# Antibody variants against an EthD domain-containing protein

The target was an EthD domain-containing protein from Apiospora.

Target sequence: MPAVAFAAYPKGAQMNLEYYQTKHVPWVFGLWQPYAKAYRLLQGGADSPYEVIIEIDLDHADDLAKANAQLTPEQAQAMQDDLANYSQKPPVFWVTDVVKTGSNSSTA

Starting antibody Fv, numbered sequentially along each chain: VH: EVQLVQSGAEVKKPGESLKISCKGSGYTFPFFWDAWVRQMPGKGLEWMGMIFTLFGFIRYSPSFQGQVTISADKSITTAYLQWSSLKASDTAMYYCARPPRVDKQKRSYWGQGTLVTVSS VL: DIVMTQTPLSSPVTLGQPASISCRSSQSVLDEDETGALSWLQQRPGQPPRLLIYKAENRASGVPDRFSGSGAGTDFTLKISRVEAEDVGVYYCMQVLQFPFTFGGGTKVEIK

Co-folded model of the target and the binder:
């Protein structure tokens, strides 16, 4: 069953979005191959409880655990430590199953 | 300054459960990683495993996989080591540790240890 | 698993004299930066371990400069230039290159 992993950074995180999208995300996405399939980086509006959300597409809900299991100790440390370079607050993390997808395609 | 304070000594019987804790203080953020180290009486150090709290994933030494559970509560910067059924061979000193960071503090942080005695 | 072998098991030394402790790994513990992913710990009697050396040769905060680490690949050395009474204890090497992390068997330093 396909899955999506989320990292959501609360309001007040004061994200360095340039660093996050050009340095942190490409690096982590690369480390998580072949398990991380795609991502969407979302910026919250004024009423959103989150400043930034990233969605990471997975083939299975346990694939993120597998992706992390392949990291060296230095890579795991560096990934966790990099938070200080782009955010004042930690994200909330979770994984969901994708039970249905819909789209509005004009042609087949 | 980061400090690690472990829960107090435990005297238990075989078959009982136990959860010991390691509370950190002095962090600006509620994230950390924590390693657990066993020292059997008169013996050397054994790495049991660790938890990376930002992502909530865990690595165990093969010798301890399935024997203990490592967990954490980020909201109070506390890591846990848990047994569902203690054995006499679990009698040991248990340390928590957090490694040196590459940044400004070039030192490890170790708890004072928790002595677990499992009566035969 | 990477096996760490320490020698000697016991190192009785005279106060003020040097001590040298060897640690050998079953395979290279160099990281991608060609830095040894090796730590040295000190455990004084009745105390928790403390970090002395990280990345083979870097002293941790508050560690006196009489402690030094050296080595490459599979062979590492901890030296104490002039042993003091407070240096009594057991010293461990530990590789942190890959999971599971592994310790050497320990070397007891004592005053003769």
């Amino acid at each position: 069953m396909p899955a999506v992993a989320f990292a959501a950074y609360p309001k007040g995180a004061q994200m360095n979005l340039e660093y996050y999208q050009t340095k942190h995300v490409p690096w982590v996405f690369g480390l998580w191959q072949p398990y991380a399939k795609a991502y969407r980086l979302l910026q919250g509006g004024a009423d959103s409880p989150y400043e930034v959300i990233i969605e990471i597409d997975l083939d299975h809900a346990d694939d993120l655990a597998k992706a992390n299991a392949q990291l060296t100790p230095e890579q795991a440390q560096a990934m966790q430590d990099d938070l200080a370079n782009y955010s004042q607050k930690p994200p909330v993390f979770w994984v969901t199953d994708v039970v249905k997808t819909g789209s509005n395609s004009s042609t087949a | 300054e980061v400090q690690l304070v472990q829960s107090g000594a435990e005297v238990k019987k075989p078959g009982e459960s136990l959860k010991i804790s390691c509370k950190g203080s002095g962090y600006t953020f509620p994230f950390f990683w924590d390693a657990w180290v066993r020292q059997m009486p008169g013996k050397g150090l054994e790495w049991m495993g660790m938890i990376f709290t930002l992502f909530g994933f865990i690595r165990y030494s093969p010798s301890f996989q399935g024997q203990v559970t490592i967990s954490a509560d980020k909201s109070i910067t506390t890591a846990y080591l848990q047994w569902s059924s203690l054995k006499a061979s679990d009698t040991a000193m248990y340390y928590c540790a957090r490694p040196p960071r590459v940044d400004k503090q070039k030192r490890s942080y170790w708890g004072q240890g928790t002595l677990v005695t499992v009566s035969s | 698993d990477i096996v760490m072998t320490q020698t000697p098991l016991s190192s009785p030394v005279t106060l003020g004299q040097p001590a040298s402790i060897s640690c050998r790994s079953s395979q290279s513990v160099l990281d991608e930066d060609e830095t040894g992913a090796l730590s040295w710990l000190q455990q004084r009697p009745g105390q928790p371990p403390r970090l002395l050396i990280y990345k083979a040769e870097n002293r941790a905060s508050g560690v006196p400069d009489r402690f030094s680490g050296s080595g490459a690949g599979t062979d590492f050395t901890l030296k104490i230039s002039r042993v003091e009474a407070e240096d009594v204890g057991v010293y461990y090497c530990m590789q942190v290159l890959q999971f599971p992390f592994t310790f050497g068997g320990g070397t007891k330093v004592e005053i003769k």

Binding was never measured; all structures and outcomes described here are computed predictions.

## Heavy-chain W33N

W33N, in CDR-H1, was predicted to leave binding about the same. Heavy-chain Trp33 had rested against target Gln77, whereas asparagine hydrogen-bonded to target Gln77 and Gln80. The polar bonds may have offset the lost ring packing. The starting antibody remained the working design.

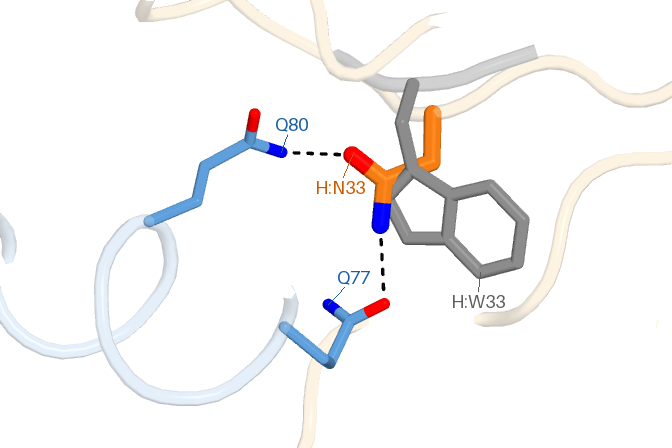
Heavy-chain W33N is shown with the old side chain in gray, the new one in orange, and target Gln77 and Gln80 in blue. In every panel, a dashed line is a polar contact in that particular model; the text goes by what most predictions agree on, which may be fewer bonds.

## Heavy-chain F32Y

Adding a hydroxyl to CDR-H1 through F32Y was computed to be roughly neutral. Heavy-chain Phe32 had bonded to target Gln80 through its own backbone, which tyrosine could in principle also do. The variant could not be placed reliably enough to confirm this, and it was not kept.

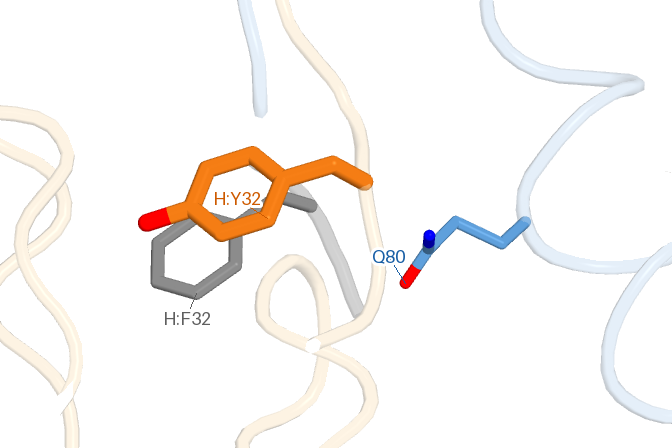
Heavy-chain F32Y is shown beside target Gln80.

## Heavy-chain F31N and T53L with light-chain L97M

Together, F31N, T53L and L97M were predicted to weaken binding and were dropped. Heavy-chain Phe31 had packed against target Gln80 and Leu83, the heavy-chain Thr53 backbone had bonded to Gln80, and light-chain Leu97 had grazed target Thr72 and Pro73. The new binding geometry was uncertain, and no single change could be blamed.

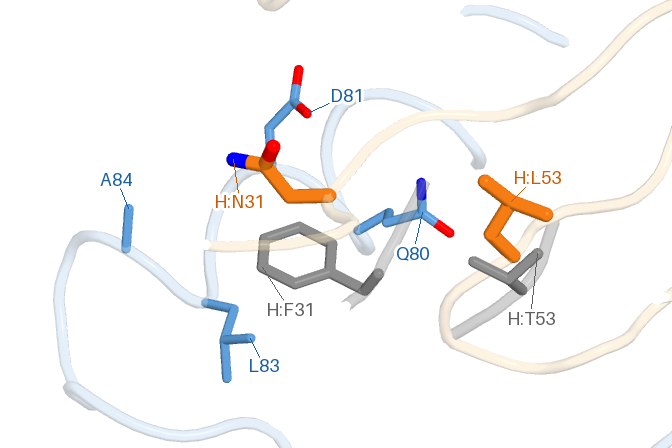
Heavy-chain F31N and T53L are overlaid on the earlier design's pose, near target Gln80, Asp81, Leu83 and Ala84.

## Heavy-chain R107N

Predicted binding was essentially unchanged by R107N in CDR-H3. Neither arginine nor asparagine made a lasting contact with the target, which probably explains why removing the charge mattered little. The working design kept arginine.

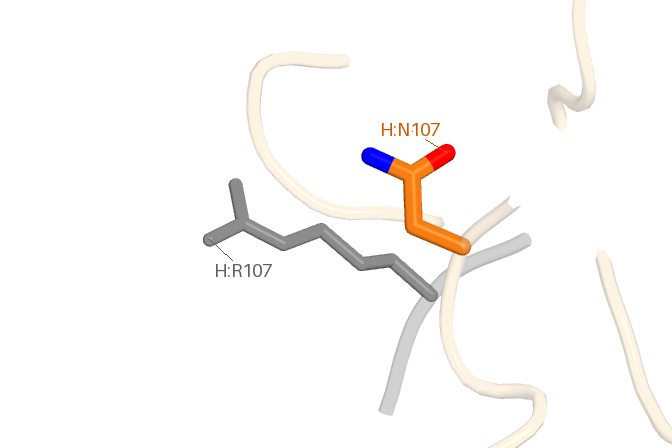
Heavy-chain R107N is shown with no target residue close enough to draw.

## Heavy-chain F29Y

F29Y, in CDR-H1, was predicted to stabilize the complex and entered the working design. Heavy-chain Phe29 had packed against target Gln88, which tyrosine only brushed. The added hydroxyl gave the ring a way to form hydrogen bonds, but the contacts at this stage did not explain the gain.

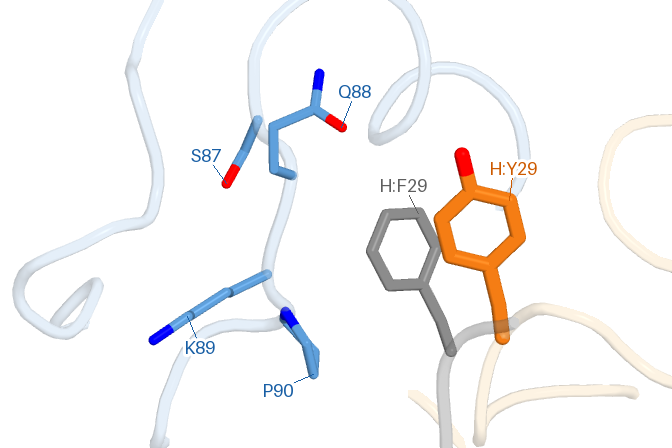
Heavy-chain F29Y is shown with target Ser87, Gln88, Lys89 and Pro90.

## Light-chain D31N, E32T and V96T

The combination of D31N and E32T in CDR-L1 with V96T in CDR-L3 was computed to be favorable. Light-chain Asp31 had sat near the like charge of target Glu74, whereas neutral asparagine packed against that glutamate. The faint contact of light-chain residue 32 moved from target Gln75 to Glu74, and light-chain residue 96 still grazed target Pro73. Relief of charge repulsion was a plausible cause, although no change was tested separately. All three were carried forward.

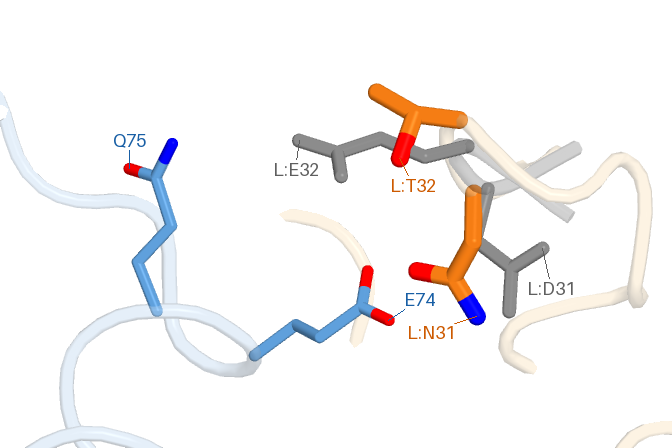
Light-chain D31N and E32T are shown with target Glu74 and Gln75.

## Heavy-chain R101L

R101L, in CDR-H3, was predicted to destabilize the complex. Heavy-chain Arg101, initially salt-bridged to target Asp81, by now only skimmed target Gln77. Leucine packed against Gln77, while heavy-chain Phe31 exchanged its contact with target Gln80 for one with Pro90. Losing a positive charge near an acidic surface may have outweighed the new packing. Arginine was retained.

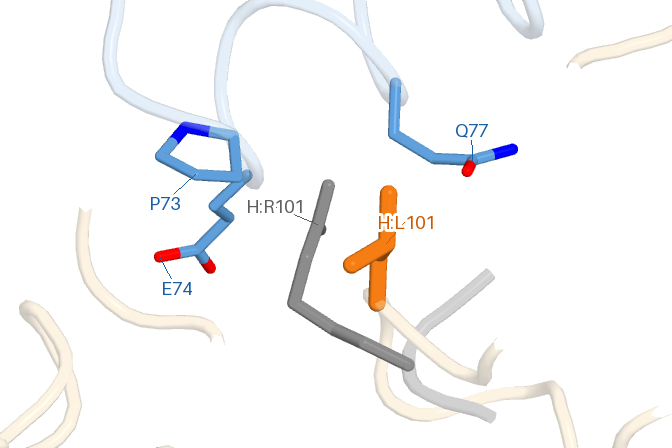
Heavy-chain R101L is shown with target Pro73, Glu74 and Gln77.

## Heavy-chain F55I and R101H

Pairing F55I in CDR-H2 with R101H was computed to be unfavorable, and neither was kept. Heavy-chain Phe55 had reached target Met79, Gln80 and Phe93, but the smaller isoleucine held only Met79. Histidine packed against target Gln80 and Asp81 and hydrogen-bonded to the latter, while heavy-chain Trp33 lost its packing against target Gln77. The missing aromatic ring may have been costly, but its effect could not be separated from the loss of arginine.

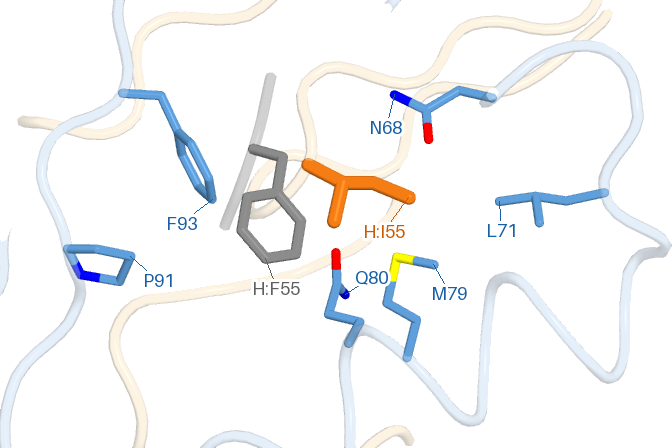
Heavy-chain F55I is shown among target Asn68, Leu71, Met79, Gln80, Pro91 and Phe93.

## Heavy-chain T53R

T53R, in CDR-H2, was predicted to weaken binding. The backbones of heavy-chain Thr53 and Leu54 had both hydrogen-bonded to target Gln80; with arginine, which only grazed that glutamine, both bonds disappeared. Heavy-chain Phe31 also lost its packing against target Gln80 and Leu83, although heavy-chain Phe32 picked up Leu83. The long side chain probably disturbed the close fit around Gln80, and threonine stayed.

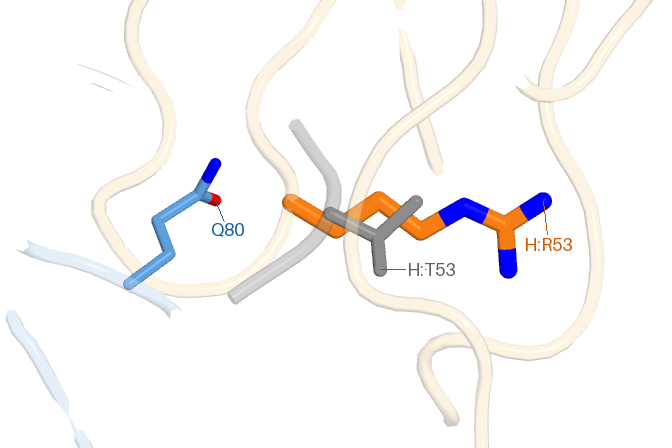
Heavy-chain T53R is shown beside target Gln80.

## Heavy-chain F57P

The CDR-H2 change F57P was predicted to destabilize the complex severely and was discarded. Heavy-chain Phe57 had lain against target Asn68 and Ala76, whereas proline made no persistent contact. Heavy-chain Leu54 also lost its packing against target Leu83 and Pro90. Proline restricts the backbone, so it may have distorted the loop as well as removing a broad packing surface.

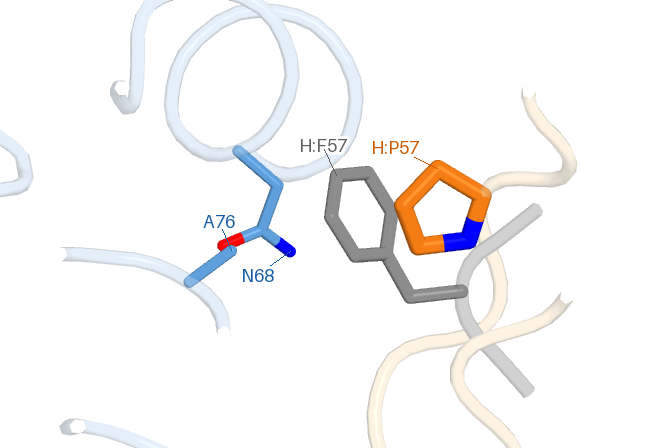
Heavy-chain F57P is shown with target Asn68 and Ala76.

## Heavy-chain G56L, R101L and V102S

A variant carrying G56L in CDR-H2 and R101L and V102S in CDR-H3 was computed to be unfavorable. Heavy-chain residue 56 made no lasting target contact in either form. Heavy-chain Leu101 packed against target Pro73 and Gln77, and heavy-chain Ser102 lightly touched target Glu74, Gln77 and Asp81, where valine had made no regular contact. Heavy-chain Leu54 lost its packing against target Pro90. R101L had been unfavorable alone and may have contributed here. The set was not adopted.

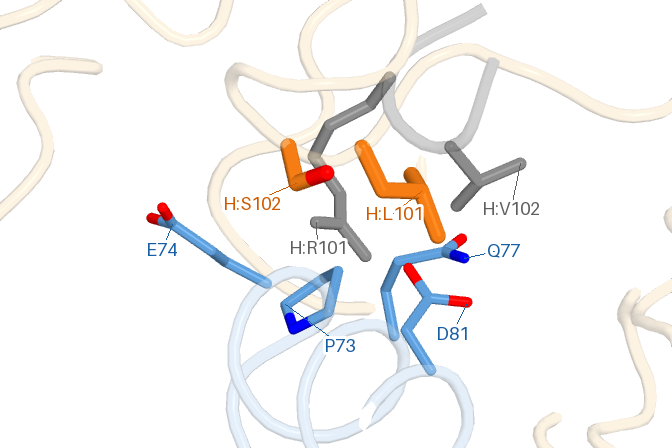
Heavy-chain R101L and V102S are shown with target Pro73, Glu74, Gln77 and Asp81.

## Heavy-chain F31V

F31V, in CDR-H1, was predicted to strengthen binding and joined the working design. Valine preserved the phenylalanine's contacts with target Gln80 and Leu83 and added Pro90, which heavy-chain Leu54 gave up. Heavy-chain Tyr29 also gained hydrogen bonds to the backbone of target Gln80 and Asp81. The smaller hydrophobic side chain may have let the loop settle where the tyrosine hydroxyl could reach these partners.

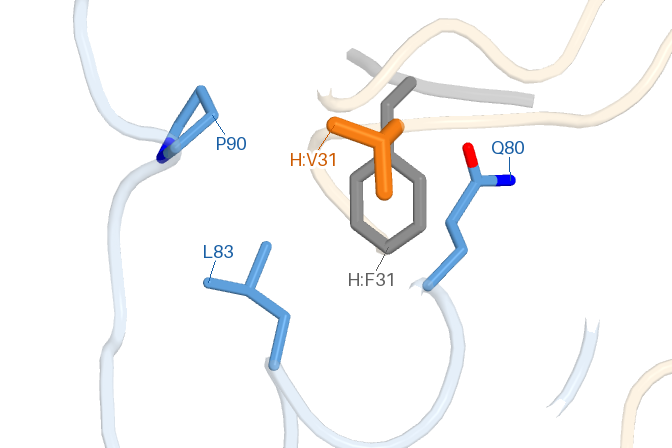
Heavy-chain F31V is shown with target Gln80, Leu83 and Pro90.

## Heavy-chain W33P

W33P was computed to be unfavorable, leaving the working design unchanged. Proline packed against target Gln77 as tryptophan had, but heavy-chain Tyr29 lost its bonds to the backbone of target Gln80 and Asp81. Packing against target Pro90 passed from heavy-chain Val31 to Leu54, and heavy-chain Arg101 gained packing against target Gln77. The cost therefore seemed to arise from shifts elsewhere in CDR-H1.

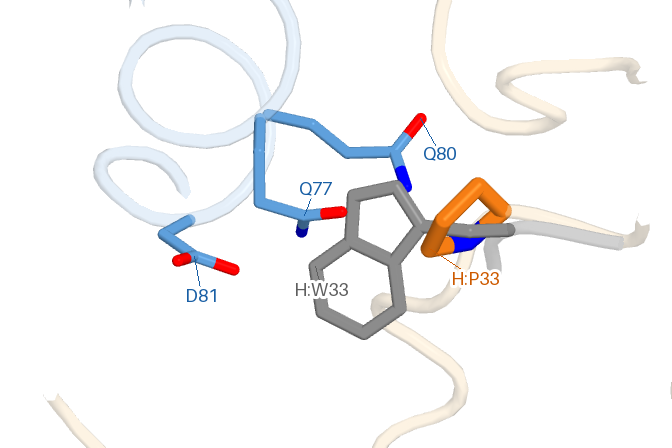
Heavy-chain W33P is shown with target Gln77, Gln80 and Asp81.

## Heavy-chain F52Y and T53L with light-chain F99Q

Combining F52Y, T53L and F99Q was predicted to weaken binding greatly, and all were rejected. Heavy-chain Phe52 had covered target Ala76, Gln77 and Gln80, next to the backbone bond from heavy-chain Thr53, while light-chain Phe99 had rested against target Pro73. No dependable arrangement emerged for the variant. T53L had now appeared in two unfavorable, poorly defined complexes, although its own effect was never isolated.

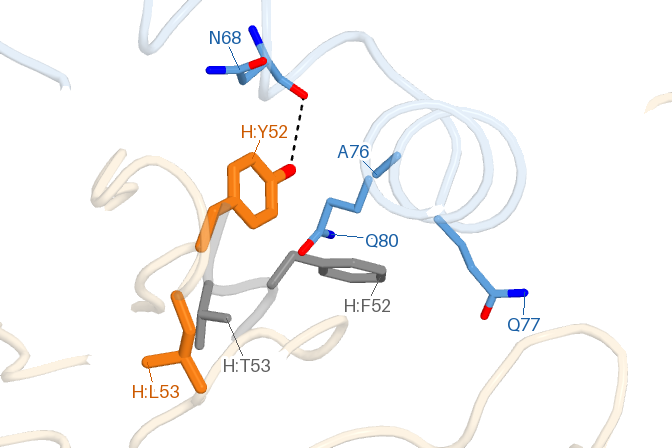
Heavy-chain F52Y and T53L are shown with target Asn68, Ala76, Gln77 and Gln80.

## Heavy-chain Y29F, V31A and F55Y

Y29F, V31A and F55Y were jointly predicted to destabilize the complex and were not kept. Without its hydroxyl, heavy-chain residue 29 still packed against target Ala84 but no longer bonded to the backbone of Gln80, Asp81 and Ala84. Heavy-chain Ala31 retained target Gln80 but lost Leu83 and Pro90. Heavy-chain Tyr55 retained target Met79 and Phe93 but lost Trp32, and heavy-chain Phe52 stopped packing against target Gln80. Every changed position shed contacts, so the penalty may have been shared.

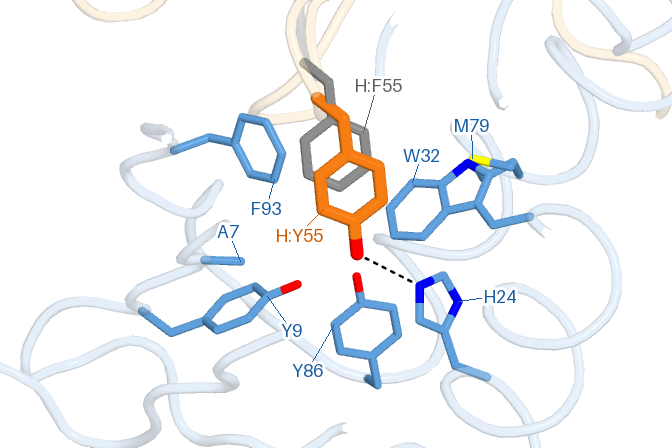
Heavy-chain F55Y is shown among target Ala7, Tyr9, His24, Trp32, Met79, Tyr86 and Phe93.

## Heavy-chain W33P and V102S

W33P together with V102S was predicted to strengthen binding, and both were carried forward. Heavy-chain Val102 had by now packed against target Asp81 and bonded to it through its own backbone. Serine kept that bond and replaced the packing with a side-chain hydrogen bond, a natural match for a carboxylate. Heavy-chain Pro33 only brushed target Gln77 and Gln80, and the heavy-chain Phe32 backbone lost its bond to Gln80. Since W33P alone had been unfavorable in the same working design, serine made the difference alongside proline; its effect alone remained untested.

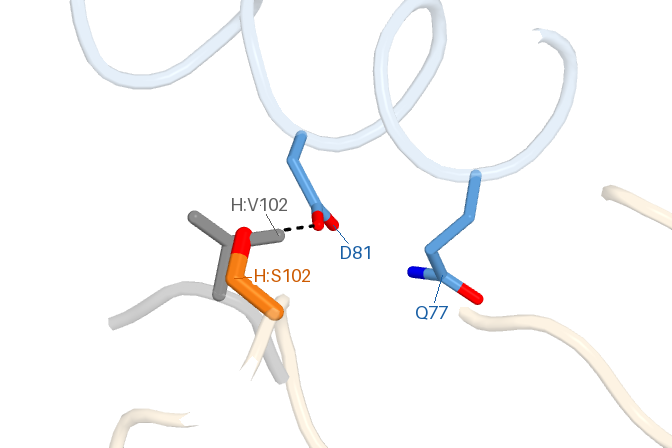
Heavy-chain V102S is shown with target Gln77 and Asp81.

## Final design and target preferences

The last variant was the best overall, with a confidently modelled interface and much more favorable predicted binding than the start. It carried heavy-chain F29Y, F31V, W33P and V102S, and light-chain D31N, E32T and V96T.

Final sequence: VH: EVQLVQSGAEVKKPGESLKISCKGSGYTYPVFPDAWVRQMPGKGLEWMGMIFTLFGFIRYSPSFQGQVTISADKSITTAYLQWSSLKASDTAMYYCARPPRSDKQKRSYWGQGTLVTVSS VL: DIVMTQTPLSSPVTLGQPASISCRSSQSVLNTDETGALSWLQQRPGQPPRLLIYKAENRASGVPDRFSGSGAGTDFTLKISRVEAEDVGVYYCMQTLQFPFTFGGGTKVEIK

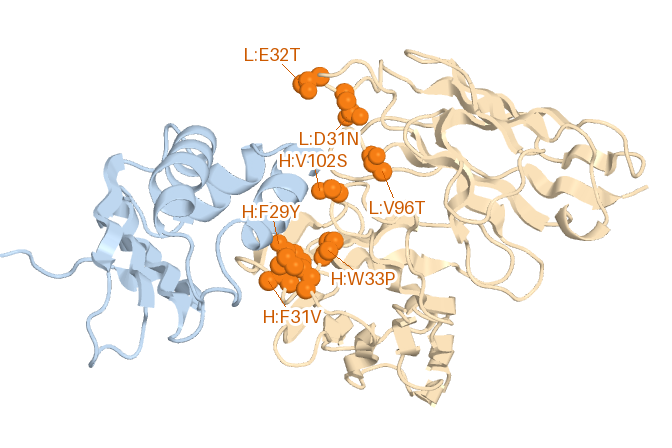
The final complex is shown with the target in pale blue, the binder in pale orange, and side chains that differ from the start as orange spheres.

The predictions favored an interface built around target Gln80, held by the backbones of heavy-chain Thr53 and Leu54 and flanked by aromatic rings. Heavy-chain Phe52 covered target Ala76, Gln77 and Gln80, heavy-chain Phe55 met the hydrophobic target residues Trp32, Met79 and Phe93, and heavy-chain Phe57 lay against target Asn68 and Ala76. Light-chain Phe99 and Phe101 packed against target Pro73.

Elsewhere on the heavy chain, they favored tyrosine at 29 to bond with the target backbone, a compact hydrophobic valine at 31 against target Leu83 and Pro90, and arginine at 101 and serine at 102 beside target Asp81. A neutral light-chain residue 31 appeared preferable near target Glu74, though that evidence came from a combined change.

The predictions argued against bulky residues at heavy-chain 53, proline at heavy-chain 57, replacement of heavy-chain Arg101, and proline at heavy-chain 33 without Ser102. Less conclusively, they also disfavored shrinking heavy-chain Phe55 or adding a hydroxyl to its ring.